# A nanobody against a Denitrovibrio exonuclease

The starting design was a 112-residue nanobody, modelled with its three CDR loops and part of its framework against the protein annotated as exonuclease RNase T and DNA polymerase III from Denitrovibrio acetiphilus. The target sequence may represent a single domain.

Target: MPLFRNKEALMAQKVYIDMKTSGISPSKGEIIEICALKPDVDLMTYEMFHAYIKINSDISEIFTEIEGISKEMLDEHGVSIEDAIARFDMFVTGCEIVSFVPEYDLTFLKDAYSKCGLIFNHKVINAVRTGTKETIPTGKSLDEISNYLKVPHHGSDSTIKACEVIAKIHSKTL

Starting nanobody: EVQLVESGGGLVQAGGSLRLSCVASGITLSTFLSAWYRQPPGNERDWVATIKIGRLKYADSVKGRFTVSRDNAKNTLYLQMNSLEPEDTATYYCWDNDEDIWGQGTLVTVSS

Here is the predicted structure of the unmutated complex.
Amino acid sequence: MPLFRNKEALMAQKVYIDMKTSGISPSKGEIIEICALKPDVDLMTYEMFHAYIKINSDISEIFTEIEGISKEMLDEHGVSIEDAIARFDMFVTGCEIVSFVPEYDLTFLKDAYSKCGLIFNHKVINAVRTGTKETIPTGKSLDEISNYLKVPHHGSDSTIKACEVIAKIHSKTL
Amino acid sequence: EVQLVESGGGLVQAGGSLRLSCVASGITLSTFLSAWYRQPPGNERDWVATIKIGRLKYADSVKGRFTVSRDNAKNTLYLQMNSLEPEDTATYYCWDNDEDIWGQGTLVTVSS
């Protein structure tokens, strides 16, 4: 009995994520900032999870400059990776995770979950390519795609602002 | 075997434009954090611009004048430099974070 199939898929709660890392791969770095955002159906309000994450390794001076996050800032304001992952997992449970760079985000999440004795078992989809009829150029930045789709994106540098922009981009590509 | 090779530097008058190229071999740029740095004569190497998977960032001194981009088909990173000033005179380097390698650099000289 093929009932409610598309209706159930359209009603699935989406959560939009973004992160900053101290390196490009788990062999070179760790998650240092993560945001998850659940907008309600009218996209006017949202629930949010945000954390800076203490790390045991140093952050290179070059990478501190690039990401704008220092070891000292993480030591002062960050939470443990175990606390961050536990709270993130509770926040995204039952949701479809949407990412602008799902392969990158998934790689770091799987590593972080594993280090916490957990298995990452959530669906992660691409914000840009879901349901679109229009070909969006590959290899473009969040800012470039935001401009192409005419999504306001002032200050997309923060993970919080990035999540808001990603949510708007995803809504336009459905 | 892994190499980054910069080109496109030269002498340009103030207010002019140049486009720098960084061609990667032995790696695929689409999987890396890539950045442009510059070293003015007699000074430390300074960060200019970054393209990270999904994000662009610029130093304040170049924001609005410089644009970083990537052509995946050519495995090439670009730096478009507009409204050049004498203070932009430097050797410009491409950098790969994952391999921690630098190109040999390309000299940009901006005359007043």

Every structure and every verdict on binding here came from calculation, not from measurement. Residues are numbered sequentially along each chain, without an antibody numbering scheme.

A target helix carrying Ile62, Phe63, Glu65, Ile66 and Glu67 lay against the nanobody's Leu33 (CDR1), Tyr37 and Trp47 (framework), Thr50, Lys52 and Lys57 (CDR2), and Trp95 and Asn97 (CDR3). The rest of CDR2 reached further: Ile53 met target Ile24, Val101 and Tyr104, Gly54 made a backbone hydrogen bond with target Leu142, and Arg55 formed a salt bridge with target Asp18.

Each step applied one or more nanobody replacements to the best design so far and was judged against it.

## CDR2 and CDR3 along the target helix

In step 1, p.Lys57Arg with p.Asn97Tyr was predicted to be beneficial. Arg57 kept the lysine's hydrogen bond to the backbone of target Ile66 and added a backbone hydrogen bond and salt bridge with Glu67, despite lying near the positive Lys20. Tyr97 extended the asparagine's contact with target Phe63 to Ile24, a nonpolar pair suited to an aromatic ring. Either could have supplied the gain, and both were carried forward.

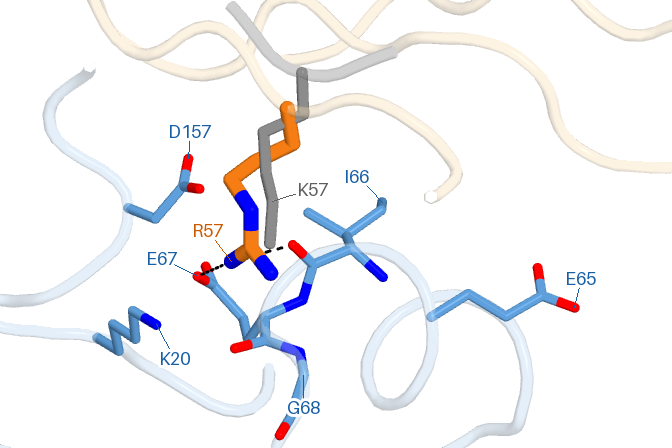
The p.Lys57Arg site, with the old side chain gray, the new one orange, and target residues including Lys20, Ile66 and Glu67 blue. Throughout, dashed lines are the polar contacts of just the one model drawn; the text goes by what most predictions agree on, which may be fewer bonds.

Step 2 combined p.Ile53Tyr, p.Arg57Ala and p.Trp95Phe, and the calculation disfavored it. No reliable placement emerged, so only the old contacts could be read: Ile53 against target Val101 and Tyr104, Arg57 on Ile66 and Glu67, and Trp95 on Ile62. Alanine could not preserve the salt bridge, but the blame could not be apportioned. The set was discarded.

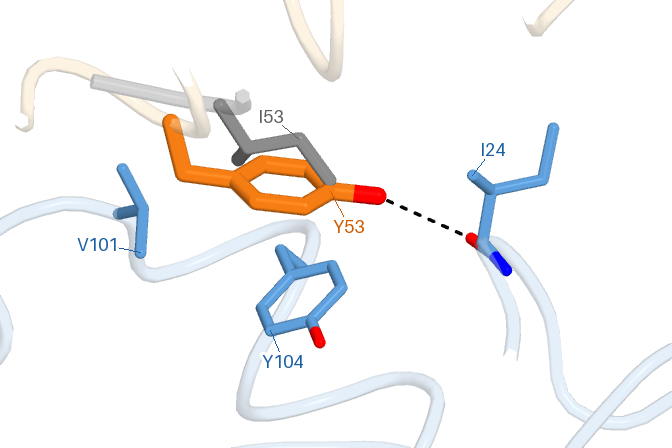
The p.Ile53Tyr site with target Ile24, Val101 and Tyr104.

The pair in step 3, p.Lys52Phe and p.Asp98Glu, was predicted to be neutral and was not kept. Phe52 gave up the lysine's salt bridge with target Glu67 and hydrogen bond to Tyr104, resting instead against Phe63, Ile66, Glu67 and Tyr104. Added nonpolar contact may have offset the lost polar bonds. In CDR3, Glu98 remained as peripheral as the aspartate.

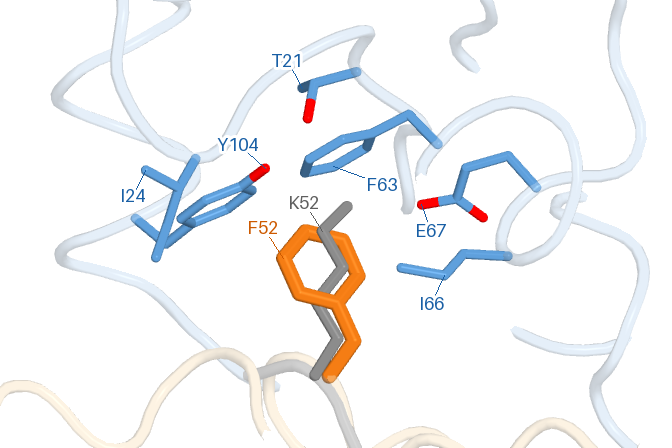
The p.Lys52Phe site with target Phe63, Ile66, Glu67 and Tyr104.

Step 4 made p.Tyr97Arg alone, which was predicted to be severely damaging and was rejected. Tyr97 had covered target Ile24 and Phe63, whereas the arginine variant could not be positioned with confidence. A charged group was probably a poor match for that hydrophobic surface.

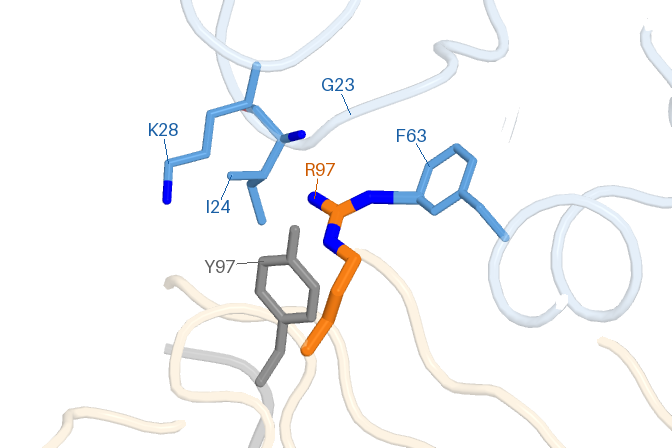
The p.Tyr97Arg site with target Gly23, Ile24, Lys28 and Phe63.

In step 5, p.Leu56Val and p.Asp98Ser were predicted to be tolerated, without a gain to justify keeping them. In CDR2, Leu56 had leaned on target Ser141 and Asp143, while the shorter valine only grazed Ser141. Ser98, like the aspartate, hardly reached target Ile24. Neither original side chain seemed to contribute much.

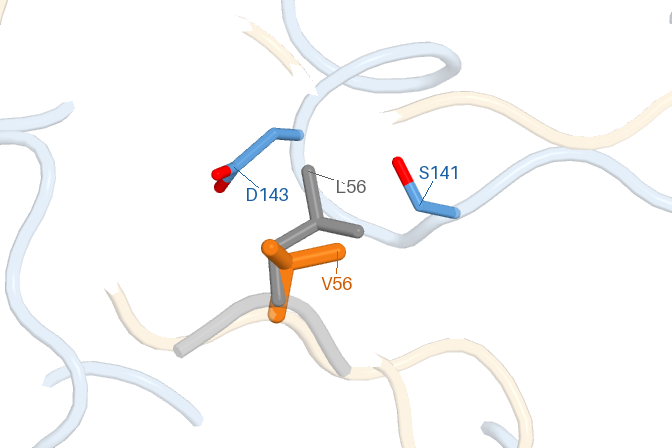
The p.Leu56Val site with target Ser141 and Asp143.

Step 6, p.Arg57His with p.Tyr97Leu, was also predicted to be neutral and was set aside. His57 lost the bonds to target Glu67 but held the backbone hydrogen bond to Ile66 and was no longer a positive charge near Lys20. Leu97 still covered target Ile24 and Phe63, suggesting that nonpolar bulk mattered more there than aromaticity.

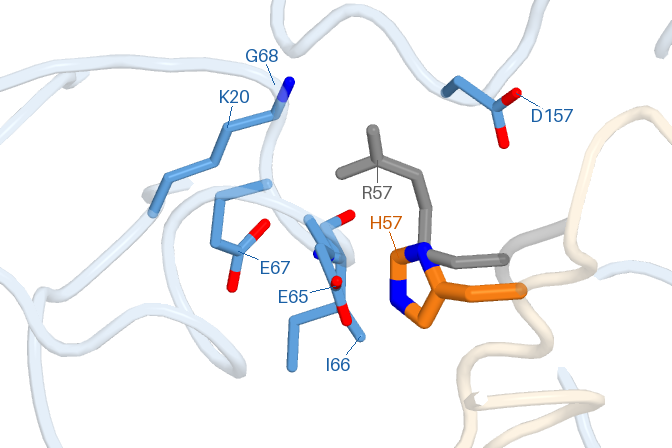
The p.Arg57His site with target Lys20, Ile66 and Glu67.

The calculation strongly disfavored step 7, which joined p.Lys52Tyr, p.Arg55Phe and p.Trp95Val. It gave no dependable model of the complex. The replacements removed the charges paired with target Glu67 and Asp18 and shrank the side chain over Ile62. Since position 52 had accepted an aromatic ring in step 3, suspicion fell more on the other two, though neither was isolated. None was retained.

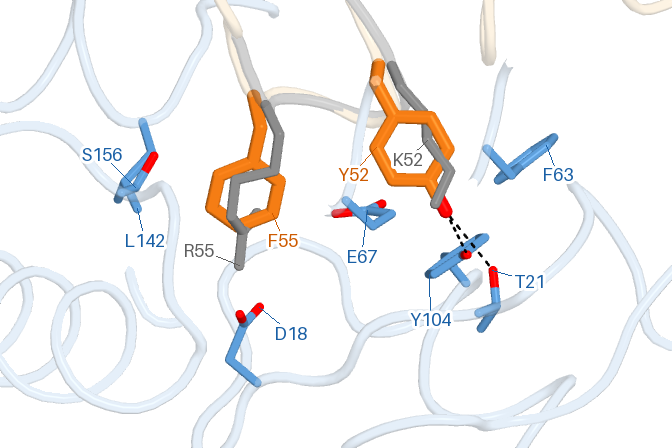
The p.Lys52Tyr and p.Arg55Phe sites with target Asp18, Phe63, Glu67, Tyr104 and Leu142.

Step 8 brought together p.Leu56Ile, p.Tyr97Leu and p.Asp98Phe, a set predicted to be highly deleterious and dropped. The binding geometry was again unresolved. Leu97 and a β-branched residue at 56 had each appeared in neutral steps, so the bulky Phe98 near target Ile24 was a plausible culprit, but the old contacts could not establish this.

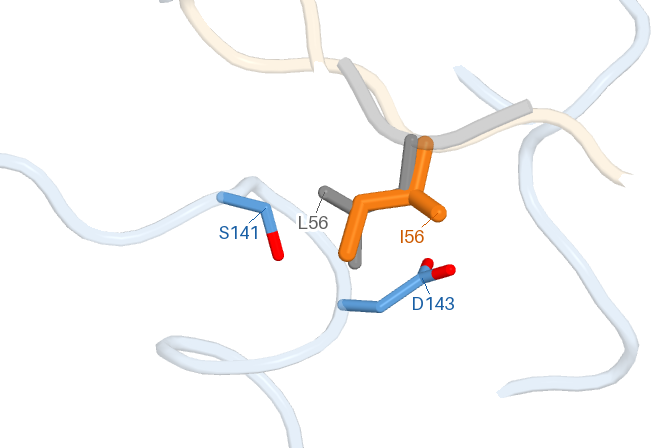
The p.Leu56Ile site with target Ser141 and Asp143.

## CDR1 and the CDR2 contacts around target Ser141

In step 9, p.Leu33Tyr with p.Leu56Lys was predicted to be advantageous, and both were carried forward. Tyr33 preserved the leucine's contacts with target Phe63 and Ile66 and added a hydrogen bond to Glu67, suiting a site where nonpolar surface bordered a charge. Lys56 stayed on target Ser141 and traded contact with Asp143 for a salt bridge to Glu144.

The nanobody also shifted. Its Phe32 settled on target Ser22 and Gly23, its Tyr37 hydrogen-bonded to Glu65, and its Tyr97 left Ile24. The gain could therefore not be assigned to any one contact.

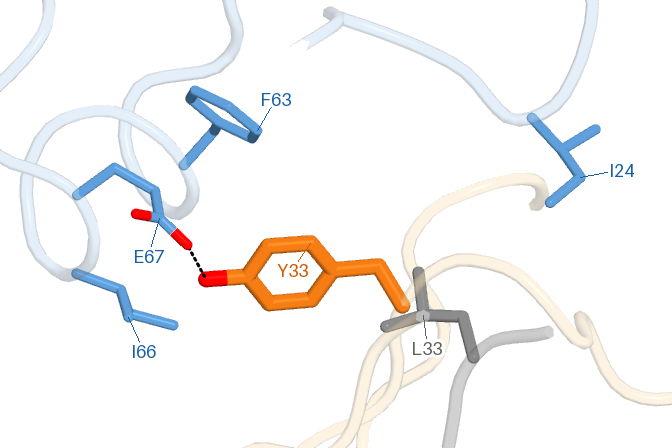
The p.Leu33Tyr site with target Ile24, Phe63, Ile66 and Glu67.

Step 10 reversed a charge with p.Lys56Glu, and the calculation favored it. Glu56 hydrogen-bonded to target Ser141 but lost the salt bridge and sat near the negative Asp143 and Glu144. Elsewhere, nanobody Tyr37 gained contact with target Ile66. These contacts did not readily explain the result, although it suggested that the salt bridge had been dispensable. Glu56 entered the best design so far.

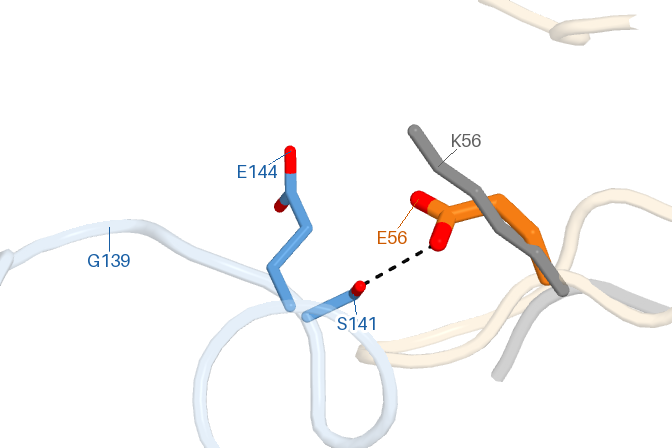
The p.Lys56Glu site with target Gly139, Ser141 and Glu144.

For step 11, p.Thr31Asn and p.Arg55Ser, the prediction was deleterious. Position 31 in CDR1 only brushed target Ile24 before and after. Ser55 lost the arginine's salt bridge with target Asp18 and its contact with Leu142, and nanobody Arg57 lost its bridge to Glu67. Shortening residue 55 was the likelier cause, and both replacements were abandoned.

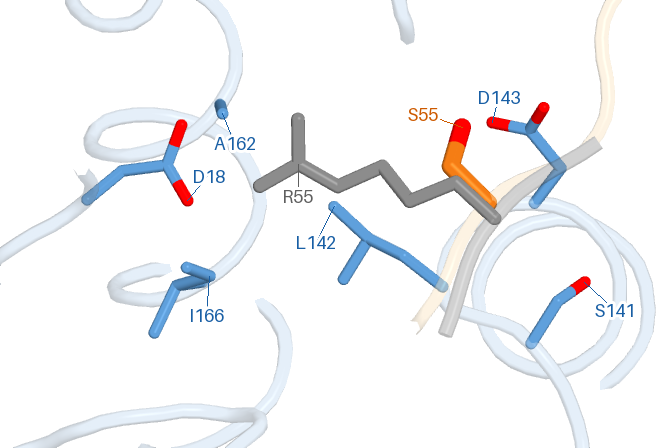
The p.Arg55Ser site with target Asp18, Ser141, Leu142 and Asp143.

## CDR2 among the target's acidic residues

Step 12 combined p.Lys52Glu, p.Gly54Lys and p.Glu56Lys and was predicted to be beneficial. Lys54 kept the glycine's backbone hydrogen bond with target Leu142, ran its side chain past Phe100, Val101 and Tyr104, and formed salt bridges with Asp18 and Asp105. Lysine's long hydrocarbon stem and charged tip suited a site with nonpolar walls and acidic partners.

Glu52 removed a positive charge from beside target Lys20 but turned a salt bridge with Glu67 into a likely repulsion. Lys56 regained target Glu144, though it had fared worse than glutamate in step 10. Lys54 was thus the most plausible source of the gain, without being tested alone. All three were carried forward.

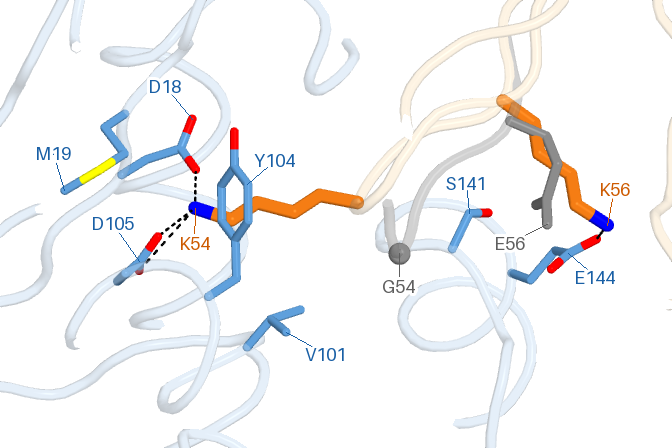
The p.Gly54Lys and p.Glu56Lys sites with target Asp18, Val101, Tyr104, Asp105, Ser141 and Glu144.

The calculation favored step 13, p.Thr50Arg with p.Arg57Lys, and both were kept. Thr50 had scarcely reached target Ile66, whereas Arg50 lay against it and bridged to Glu67 and Asp157, although near Lys20. Lys57 retained the backbone hydrogen bond to target Ile66 and switched its salt bridge from Glu67 to Asp157. Nanobody Glu52 was no longer close to Glu67. Together, the replacements seemed to match this acidic patch better.

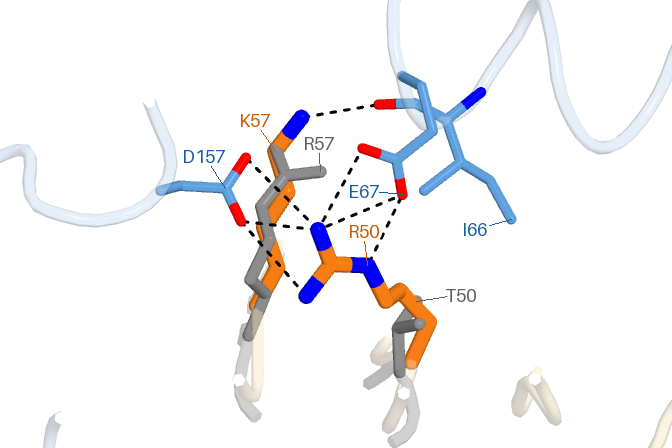
The p.Arg57Lys and p.Thr50Arg sites with target Ile66, Glu67 and Asp157.

## Aromatic side chains at the target's loop and helix

In step 14, p.Trp95Phe and p.Tyr97Thr were predicted to be damaging and were not adopted. Phe95 still rested on target Ile62. Tyr97 had contacted target Ser22 and Phe63 and hydrogen-bonded to the Ser22 backbone, while the small threonine merely skimmed Ile62. Lost coverage at 97 was the more visible cost, but the smaller ring at 95 may have contributed.

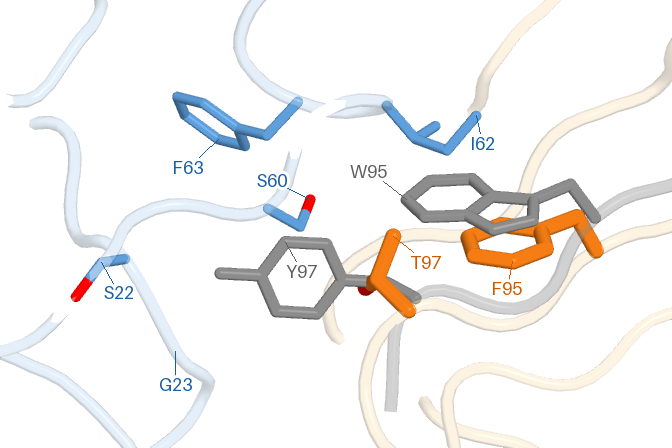
The p.Tyr97Thr and p.Trp95Phe sites with target Ser22, Ile62 and Phe63.

Step 15, p.Phe32Gln with p.Ile53Met, was disfavored by the calculation and discarded. Phe32 had spread across target Ser22, Gly23 and Ile24, but glutamine kept only a faint contact with Ile24. Met53 stayed on target Tyr104 and exchanged Ile24 for Val101. Both replacements withdrew from Ile24, which may have outweighed the new contacts that nanobody Arg55 made with target Met19, Lys20 and Ser156.

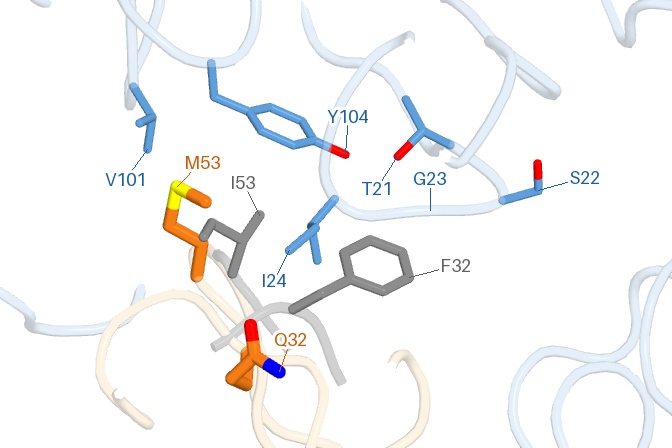
The p.Ile53Met and p.Phe32Gln sites with target Ser22, Gly23, Ile24, Val101 and Tyr104.

Step 16 made p.Tyr33Val alone, which was predicted to be deleterious and was not kept. Valine lost the hydrogen bond to target Glu67 and the contact with Ile66, and barely reached Phe63. Nanobody Phe32 and Trp95 picked up contacts with Phe63 and Ile66 respectively, apparently without compensating. Position 33 seemed to need more reach than valine offered.

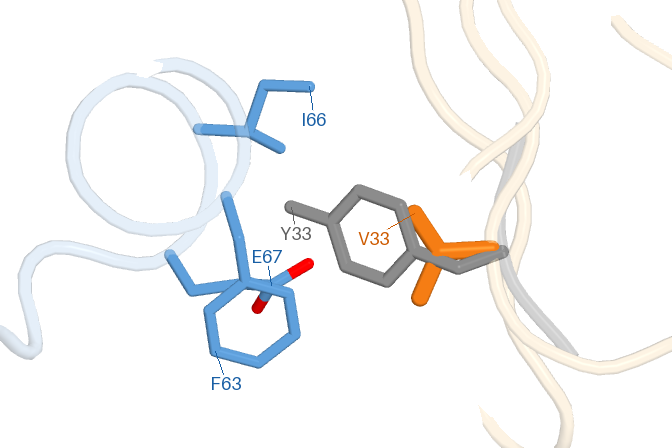
The p.Tyr33Val site with target Phe63, Ile66 and Glu67.

## The interface as a whole

The best design overall came from step 13. It had a confidently modelled interface and was predicted to bind far better than the start. It carried p.Leu33Tyr, p.Thr50Arg, p.Lys52Glu, p.Gly54Lys, p.Leu56Lys and p.Asn97Tyr, with position 57 back at its original lysine.

Final nanobody: EVQLVESGGGLVQAGGSLRLSCVASGITLSTFYSAWYRQPPGNERDWVARIEIKRKKYADSVKGRFTVSRDNAKNTLYLQMNSLEPEDTATYYCWDYDEDIWGQGTLVTVSS

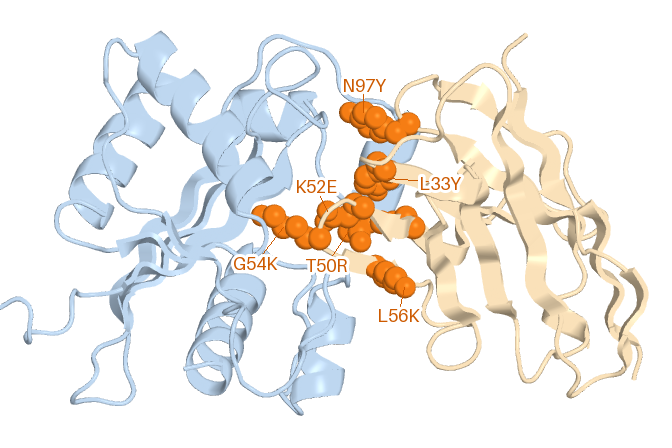
The whole final complex, with the target pale blue, the nanobody pale orange, and side chains that differ from the start as orange spheres.

The predictions favored large, mostly aromatic side chains over the target's Ile62, Phe63 and Ile66 and its loop from Ser22 to Ile24. Nanobody Phe32, Tyr33, Trp95 and Tyr97 supplied them, supported by Ile53 and the framework's Tyr37, Trp47 and Trp102. Tyrosine at 33 also offered a hydrogen bond to target Glu67, while leucine appeared able to stand in at 97.

In CDR2, the predictions favored long, positive side chains at 50, 54, 55 and 57, facing target Glu67, Asp157, Asp18 and Asp105, with backbone hydrogen bonds to Leu142 and Ile66 preserved. Positive charge was not preferred everywhere: glutamate outperformed lysine at 56 in the direct comparison, and position 52 accepted varied chemistry.

The clearest things to avoid were arginine at 97 and a small side chain such as valine at 33. With less certainty, because they came only in combinations, the predictions also argued against removing Arg55, Phe32 or Trp95, replacing Ile53, shrinking 97 to threonine, or placing a bulky ring at 98.